# A Minibinder Against a Phage Tail Assembly Chaperone

Our target was a phage tail assembly chaperone protein from Negativicutes, annotated as E, or 41 or 14, and the sequence used may be one domain of it. Every complex we will look at was modelled, and every binding outcome is a prediction from those models, not a measurement.

Target sequence: MAEEKQLEKIETVEAEVIDDEKVLKLKKPLSNGKSELVFDFEKINGYTLIRCEKASKKEDPSIAVQSLSQIYQAHVAAAAANVRYDDILSLNASDFTAACLKAQAFLLNTGR

Starting binder, 64 residues: NPSSRRRRRPMTRELRAILRILRPYATPEQRRDIRQLFQLLRQPQYVGAVADIVVELMRQIANN

Structure prediction before any mutation:
Amino acid sequence: MAEEKQLEKIETVEAEVIDDEKVLKLKKPLSNGKSELVFDFEKINGYTLIRCEKASKKEDPSIAVQSLSQIYQAHVAAAAANVRYDDILSLNASDFTAACLKAQAFLLNTGR
Amino acid sequence: NPSSRRRRRPMTRELRAILRILRPYATPEQRRDIRQLFQLLRQPQYVGAVADIVVELMRQIANN
């Protein structure tokens, strides 16, 4: 009975990535004045993914599964948003996590 | 029960069982990944991606 109403809430609360998959509104603007990040994952190709992999492995050689690595996700998020990796690292913790989750959703959806 | 044409639940159960079997043999980094995979399995859209990752983890863990 309450499970159906709970299901609806769970989908809306934990699925914020689905609603605005390309846009993340920032709680605090970046130093360049941007108050939102726009992620263009359609421009991401194999060259970009390999470059991000090399960068992430150089930073953390112990990465086991790239698509689950927050460091790799942050590199991909930076590429998709056309910002520097350091810009992603400078985000508040919640915005950093949200950016990484958007990249994760993209990376895990490549099996279509 | 057997007349259901939707058969999505059995694959999730099998993947969870495999992850439980793998966990004792995993490195700390691999165990962190396994925890994330359990969470991802709560979302039906990721079951295929999780299955692919489990295959890769099995290969990695066999070489630990």
């Amino acid at each position: 009975m309450a499970e159906e109403k709970q299901l609806e809430k769970i989908e809306t609360v934990e699925a914020e990535v689905i609603d605005d998959e390309k846009v993340l509104k920032l709680k605090k603007p970046l130093s360049n004045g941007k108050s939102e990040l726009v992620f263009d994952f359609e421009k991401i190709n194999g060259y970009t993914l390999i470059r991000c992999e090399k960068a992430s492995k150089k930073e953390d050689p112990s990465i086991a599964v790239q698509s689950l690595s927050q460091i790799y996700q942050a590199h991909v998020a930076a590429a998709a948003a056309n910002v520097r990796y350091d810009d992603i690292l400078s985000l508040n913790a919640s915005d950093f996590t949200a950016a990484c989750l958007k990249a994760q959703a993209f990376l895990l959806n490549t099996g279509r | 029960n057997p007349s259901s044409r939707r058969r999505r639940r059995p694959m999730t159960r099998e993947l969870r069982a495999i992850l439980r079997i793998l966990r004792p043999y995993a490195t700390p980094e691999q165990r962190r990944d396994i925890r994330q995979l359990f969470q991802l399995l709560r979302q039906p859209q990721y079951v295929g991606a999780v299955a692919d990752i489990v295959v890769e983890l099995m290969r990695q863990i066999a070489n630990n």

The site on the target comprised a loop from S62 to V65, the helical residues S67 and L68 just beyond it, and a later stretch carrying Q104 and L108 in a helix and T110 in a loop. The binder faced it with helices 2 and 3. Each candidate was a mutation of the current lead, the best design up to that point, and was compared with it.

## Around the target's leucines and out to the binder's C-terminus

Let's begin in helix 2 of the binder with L37W, which ranked far worse than the starting design. L37 had packed against the target's L68, and with tryptophan there, no reliable bound arrangement emerged. The likely reading is that the broad, rigid ring did not fit a space suited to leucine.

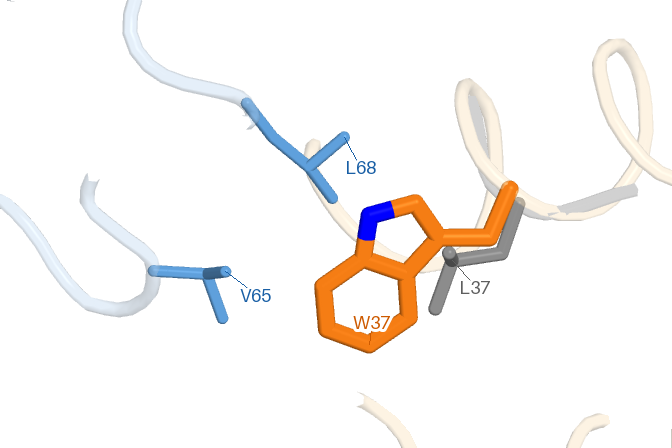
L37W laid onto the earlier design's pose near V65 and L68, with the old side chain in gray, the new one in orange and the target's residues in blue. In every panel, a dashed line is a polar contact in that particular model; the text counts only contacts that most of the models share.

Q45A, in helix 3, left the ranking essentially unchanged. The glutamine had no consistent partner on the target, and the alanine only grazed the target's N109, so there was apparently little to lose or gain.

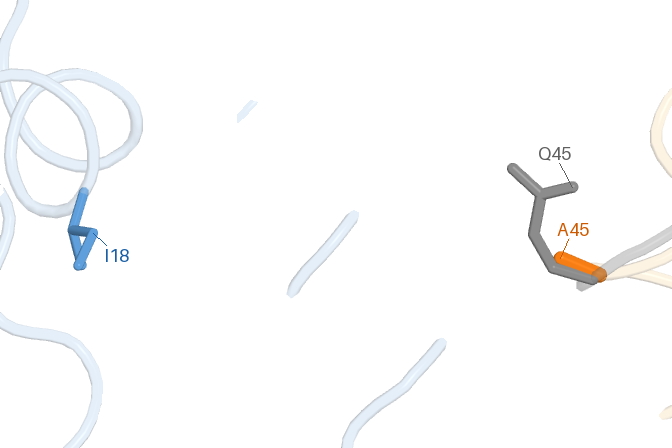
Q45A, shown with the target's I18.

L40M was predicted to destabilize the complex severely. The binder's L40 had rested against the target's L108, while the methionine version could not be placed with any certainty. Both side chains are hydrophobic, so the difference probably lay in shape: leucine is branched and compact, methionine longer and more flexible.

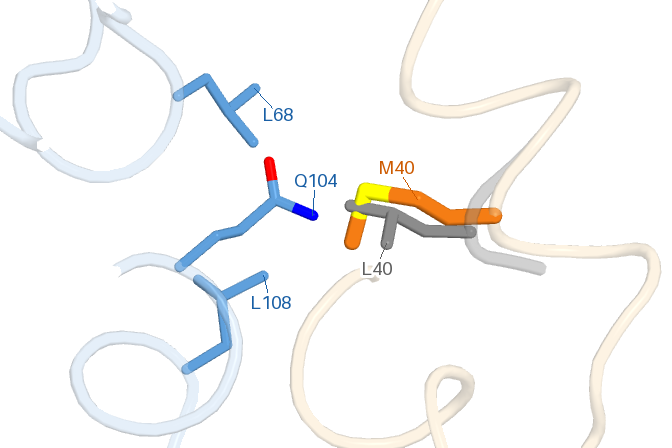
L40M, with the target's L68, Q104 and L108.

At the binder's C-terminus, N64Q outperformed the starting design in silico and became the current lead. Neither asparagine nor glutamine made a lasting contact with the target. Elsewhere, the binder's Q36 gained a hydrogen bond to the backbone of the target's L68. That bond may have helped, but the contacts do not explain how a mutation at the end of the chain brought it about.

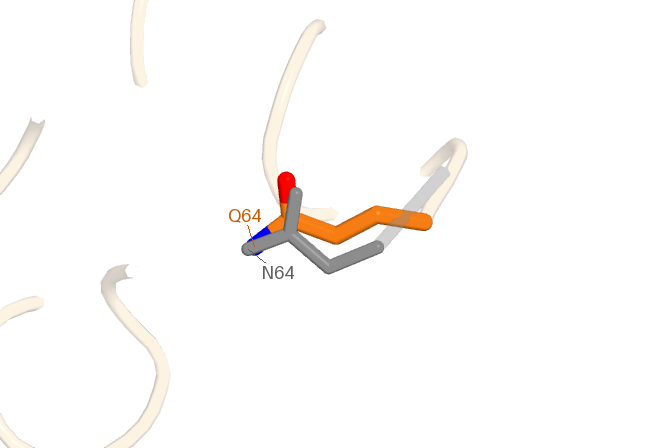
N64Q, with no target residue close enough to be drawn.

G48D ranked about level with the current lead and was not kept. The glycine in helix 3 had made no regular contact, and the aspartate merely brushed the target's R112. Opposite charges attract, but so glancing an encounter was presumably worth little.

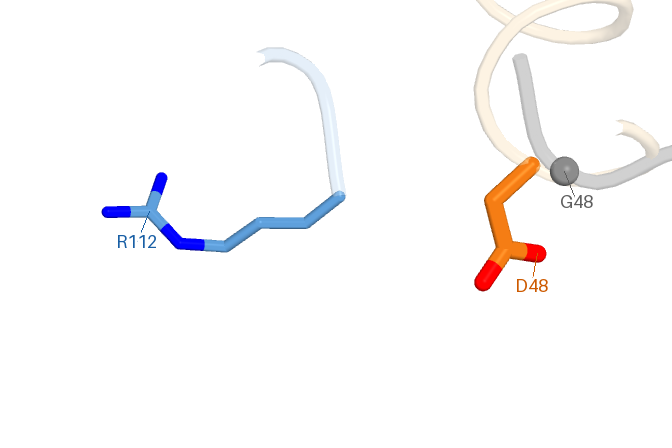
G48D, with the target's R112.

## The middle of the interface and the N-terminal loop

Now we move along helix 3 to I53T, which underperformed badly in silico. Isoleucine had bridged the target's V65 and L68, whereas threonine reached only V65. Threonine keeps the branching near the backbone but is shorter and carries a hydroxyl, which probably made it a poor match for two nonpolar partners.

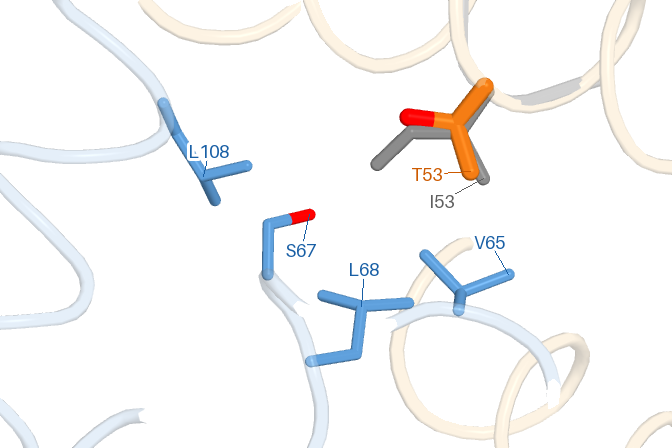
I53T, with the target's V65, S67, L68 and L108.

P2E made no real difference to the ranking. This position lay in a loop at the binder's N-terminus, where neither proline nor glutamate engaged the target in any sustained way.

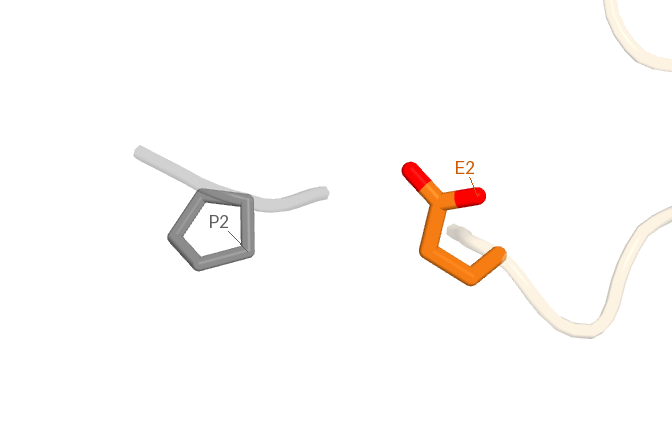
P2E, with the old binder laid onto the new pose and no target residue near enough to show.

With P10R, too, the prediction hardly moved. This loop position stayed out of steady contact before and after, so the added positive charge seemed to have nothing on the target to work with.

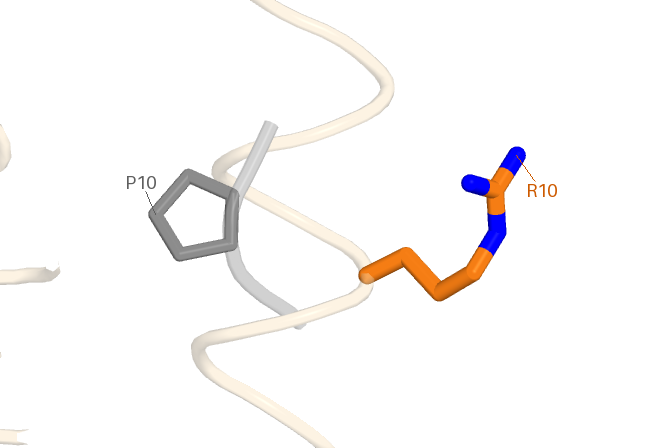
P10R, with the old binder laid onto the new pose and no target residue within drawing range.

I53M ranked far below the current lead. Methionine kept isoleucine's contacts with the target's V65 and L68 and also reached L108, and the binder's Q60 picked up packing against the target's A64. However, the hydrogen bond from the binder's Q36 to the L68 backbone disappeared. Notice that touching more residues did not mean a better predicted complex. Perhaps the longer side chain shifted how the helices sat, and taken with threonine, it suggested that isoleucine's particular shape mattered.

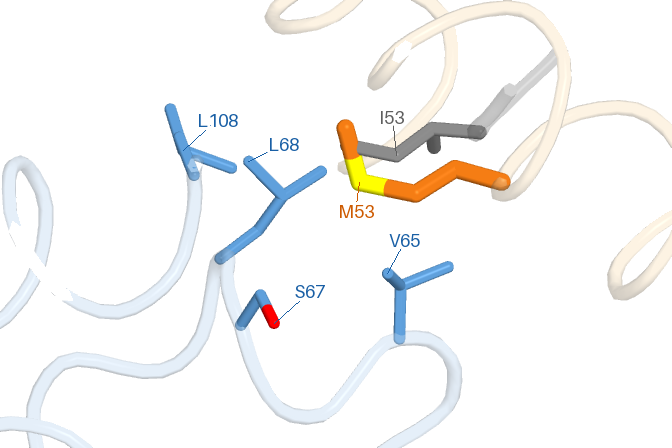
I53M, with the target's V65, S67, L68 and L108.

Back in helix 2, Q36R came out roughly even, and glutamine stayed. Arginine preserved the hydrogen bond to the backbone of the target's L68 but gave up glutamine's packing on that residue. Both side chains are long hydrogen-bond donors, which may be why either would do.

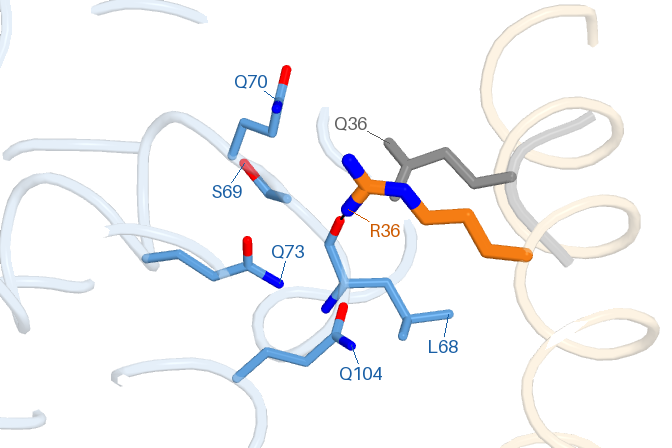
Q36R, with the target's L68, S69, Q70, Q73 and Q104.

## The surface formed by V65, L68 and L108

D33L was predicted to be strongly destabilizing. The binder's D33 had hydrogen-bonded to the backbone of the target's V65 while packing against V65 and L68, and the leucine candidate found no dependable pose. You might expect leucine to suit such neighbours, but its side chain cannot form a hydrogen bond. It probably left a polar backbone group on the target without a partner.

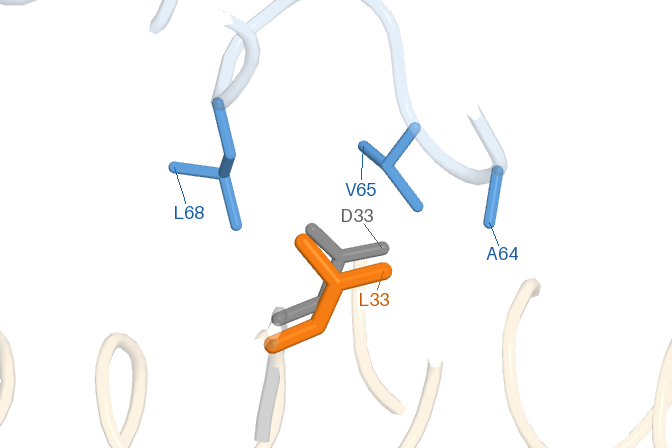
D33L, with the target's A64, V65 and L68.

In helix 3, L57Q ranked much worse. Leucine had lain against the target's V65, and with glutamine the model no longer settled on a bound complex. Here the swap ran from nonpolar to polar, and an amide would be expected to gain little from facing valine's methyl groups.

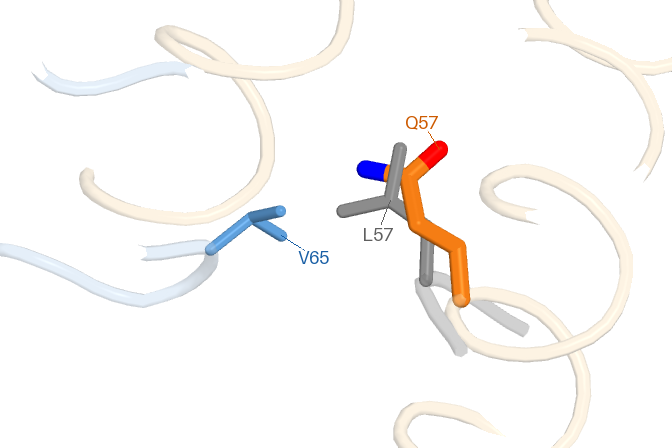
L57Q, with the target's V65.

I53A also fell far short in silico. Where isoleucine had spanned the target's V65 and L68, alanine offered just a methyl group, and the binder's placement became uncertain. Smaller, more polar and longer replacements had now all fared poorly, consistent with a need for both hydrophobic bulk and the matching shape.

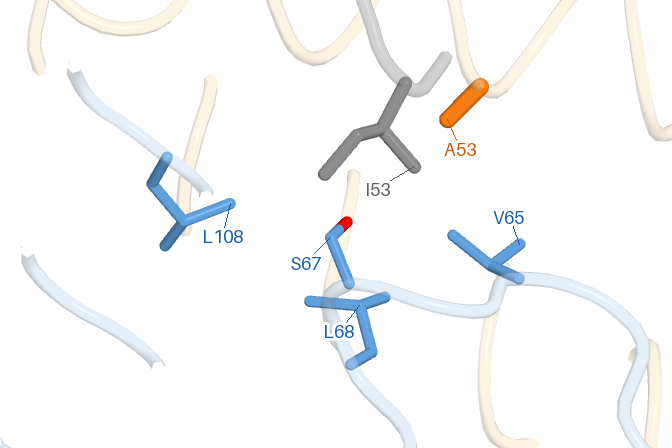
I53A, with the target's V65, S67, L68 and L108.

Returning to helix 2, L37Y ranked far worse than the current lead. In place of leucine's packing on the target's L68, there was no trustworthy pose to inspect. Tyrosine is smaller than tryptophan, but its flat ring may still have been too much for this space.

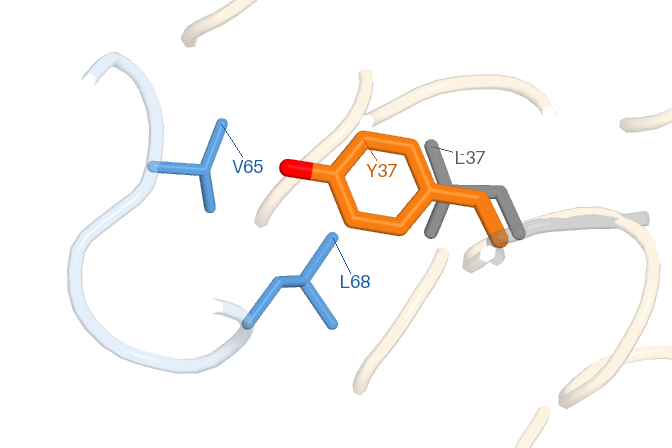
L37Y laid onto the earlier design's pose, with the target's V65 and L68.

L37R was likewise predicted to destabilize the complex greatly, again leaving no clear binding mode. Arginine would have put a long, charged side chain where leucine had met the target's L68. All three replacements here were larger than leucine, so crowding is a plausible common cause, with charge perhaps an extra burden for arginine.

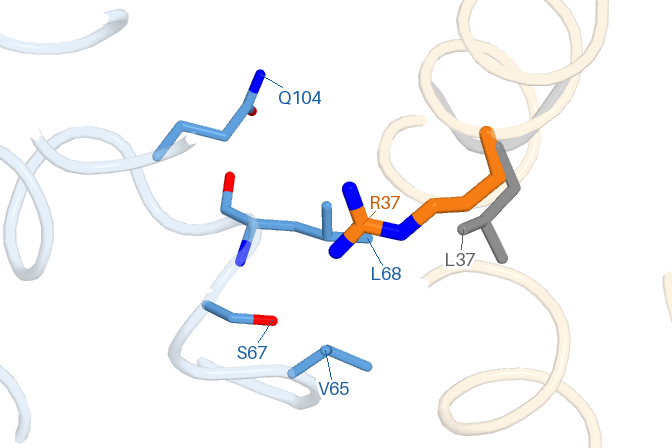
L37R laid onto the earlier design's pose, with the target's V65, S67, L68 and Q104.

A49F underperformed by a wide margin. The small alanine in helix 3 had sat against the target's L108, and the phenylalanine version yielded no convincing complex. Most likely the helix approached the target too closely here to admit a ring.

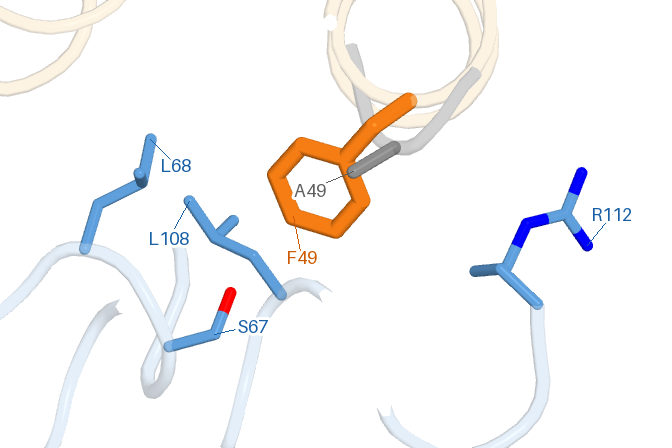
A49F, with the target's S67, L68, L108 and R112.

## The loop at S62

E29S, in helix 2, was predicted to stabilize the complex, and it took over as the current lead, with N64Q retained. Glutamate had only packed against the target's S62. Serine kept that contact and added a hydrogen bond to the S62 backbone, while the binder's Q60 gained packing on the target's A64. The short side chain may have let the helix nestle against the loop, with its hydroxyl within reach of the backbone.

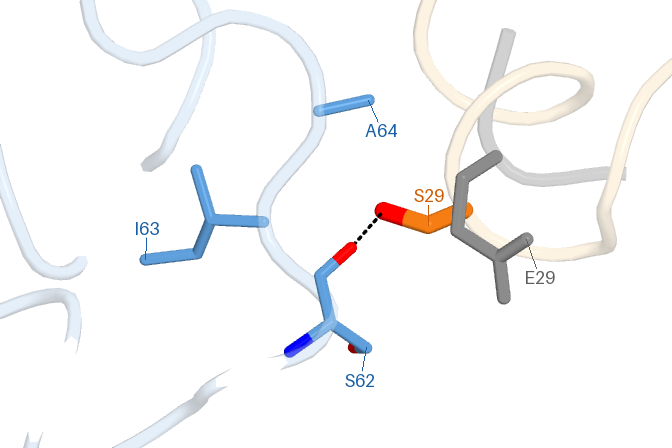
E29S, with the target's S62, I63 and A64.

S29K ranked far worse than that serine-bearing lead. Lysine formed a salt bridge with the target's D60 but lost both the hydrogen bond and the packing at S62. An exposed salt bridge competes with water and was apparently a poor trade. Since serine beat both glutamate and lysine, short reach and backbone bonding seemed to count for more than either charge.

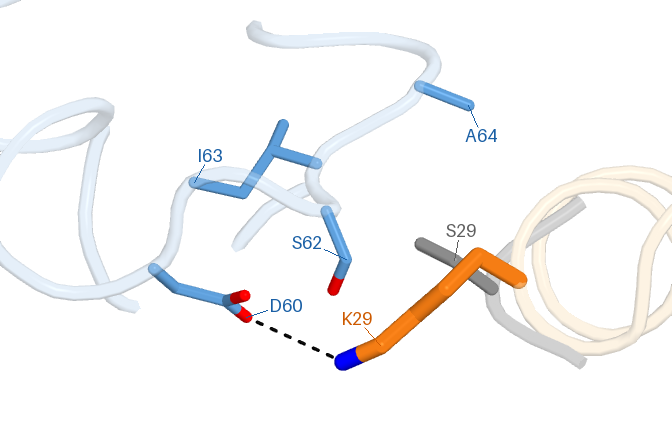
S29K, with the target's D60, S62, I63 and A64.

## What this target wants

The best design overall was E29S+N64Q. It ranked far better than the start, and its interface was predicted with confidence.

Final binder: NPSSRRRRRPMTRELRAILRILRPYATPSQRRDIRQLFQLLRQPQYVGAVADIVVELMRQIANQ

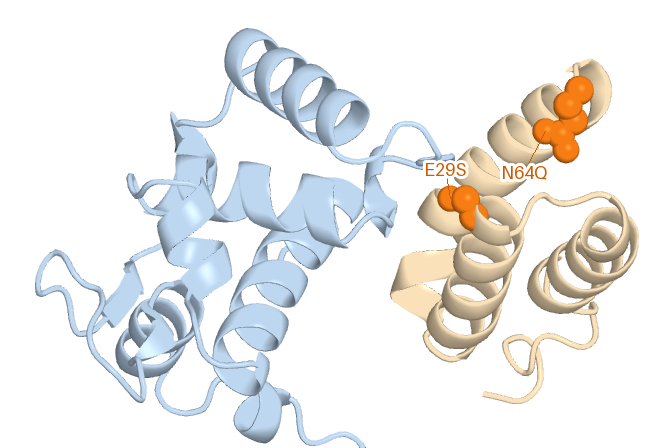
The whole final complex, with the target in pale blue, the binder in pale orange and the side chains that differ from the start as orange spheres.

So what should we take away? The predictions favored a closely fitted hydrophobic center. On the binder, that meant L37 against the target's L68, I53 across V65 and L68, L57 against V65, and both L40 and the small A49 against L108. The binder's Y46 also packed on L108 and T110, though it was never varied.

Around that center, the predictions favored polar side chains that hydrogen-bonded to the target's backbone: the binder's S29 to S62, D33 to V65, and glutamine or arginine at position 36 to L68. The binder's Q60, also never varied, did the same with A64. Binder positions 2, 10, 45 and 48 tolerated the mutations tried, and glutamine was preferred at 64 without a steady contact of its own.

The models argued against larger side chains at binder positions 37 and 49, methionine at 40 or 53, a smaller residue at 53, and a polar one at 57. They also argued against giving up a backbone hydrogen bond, whether for a hydrophobic side chain at 33 or for a salt bridge at 29.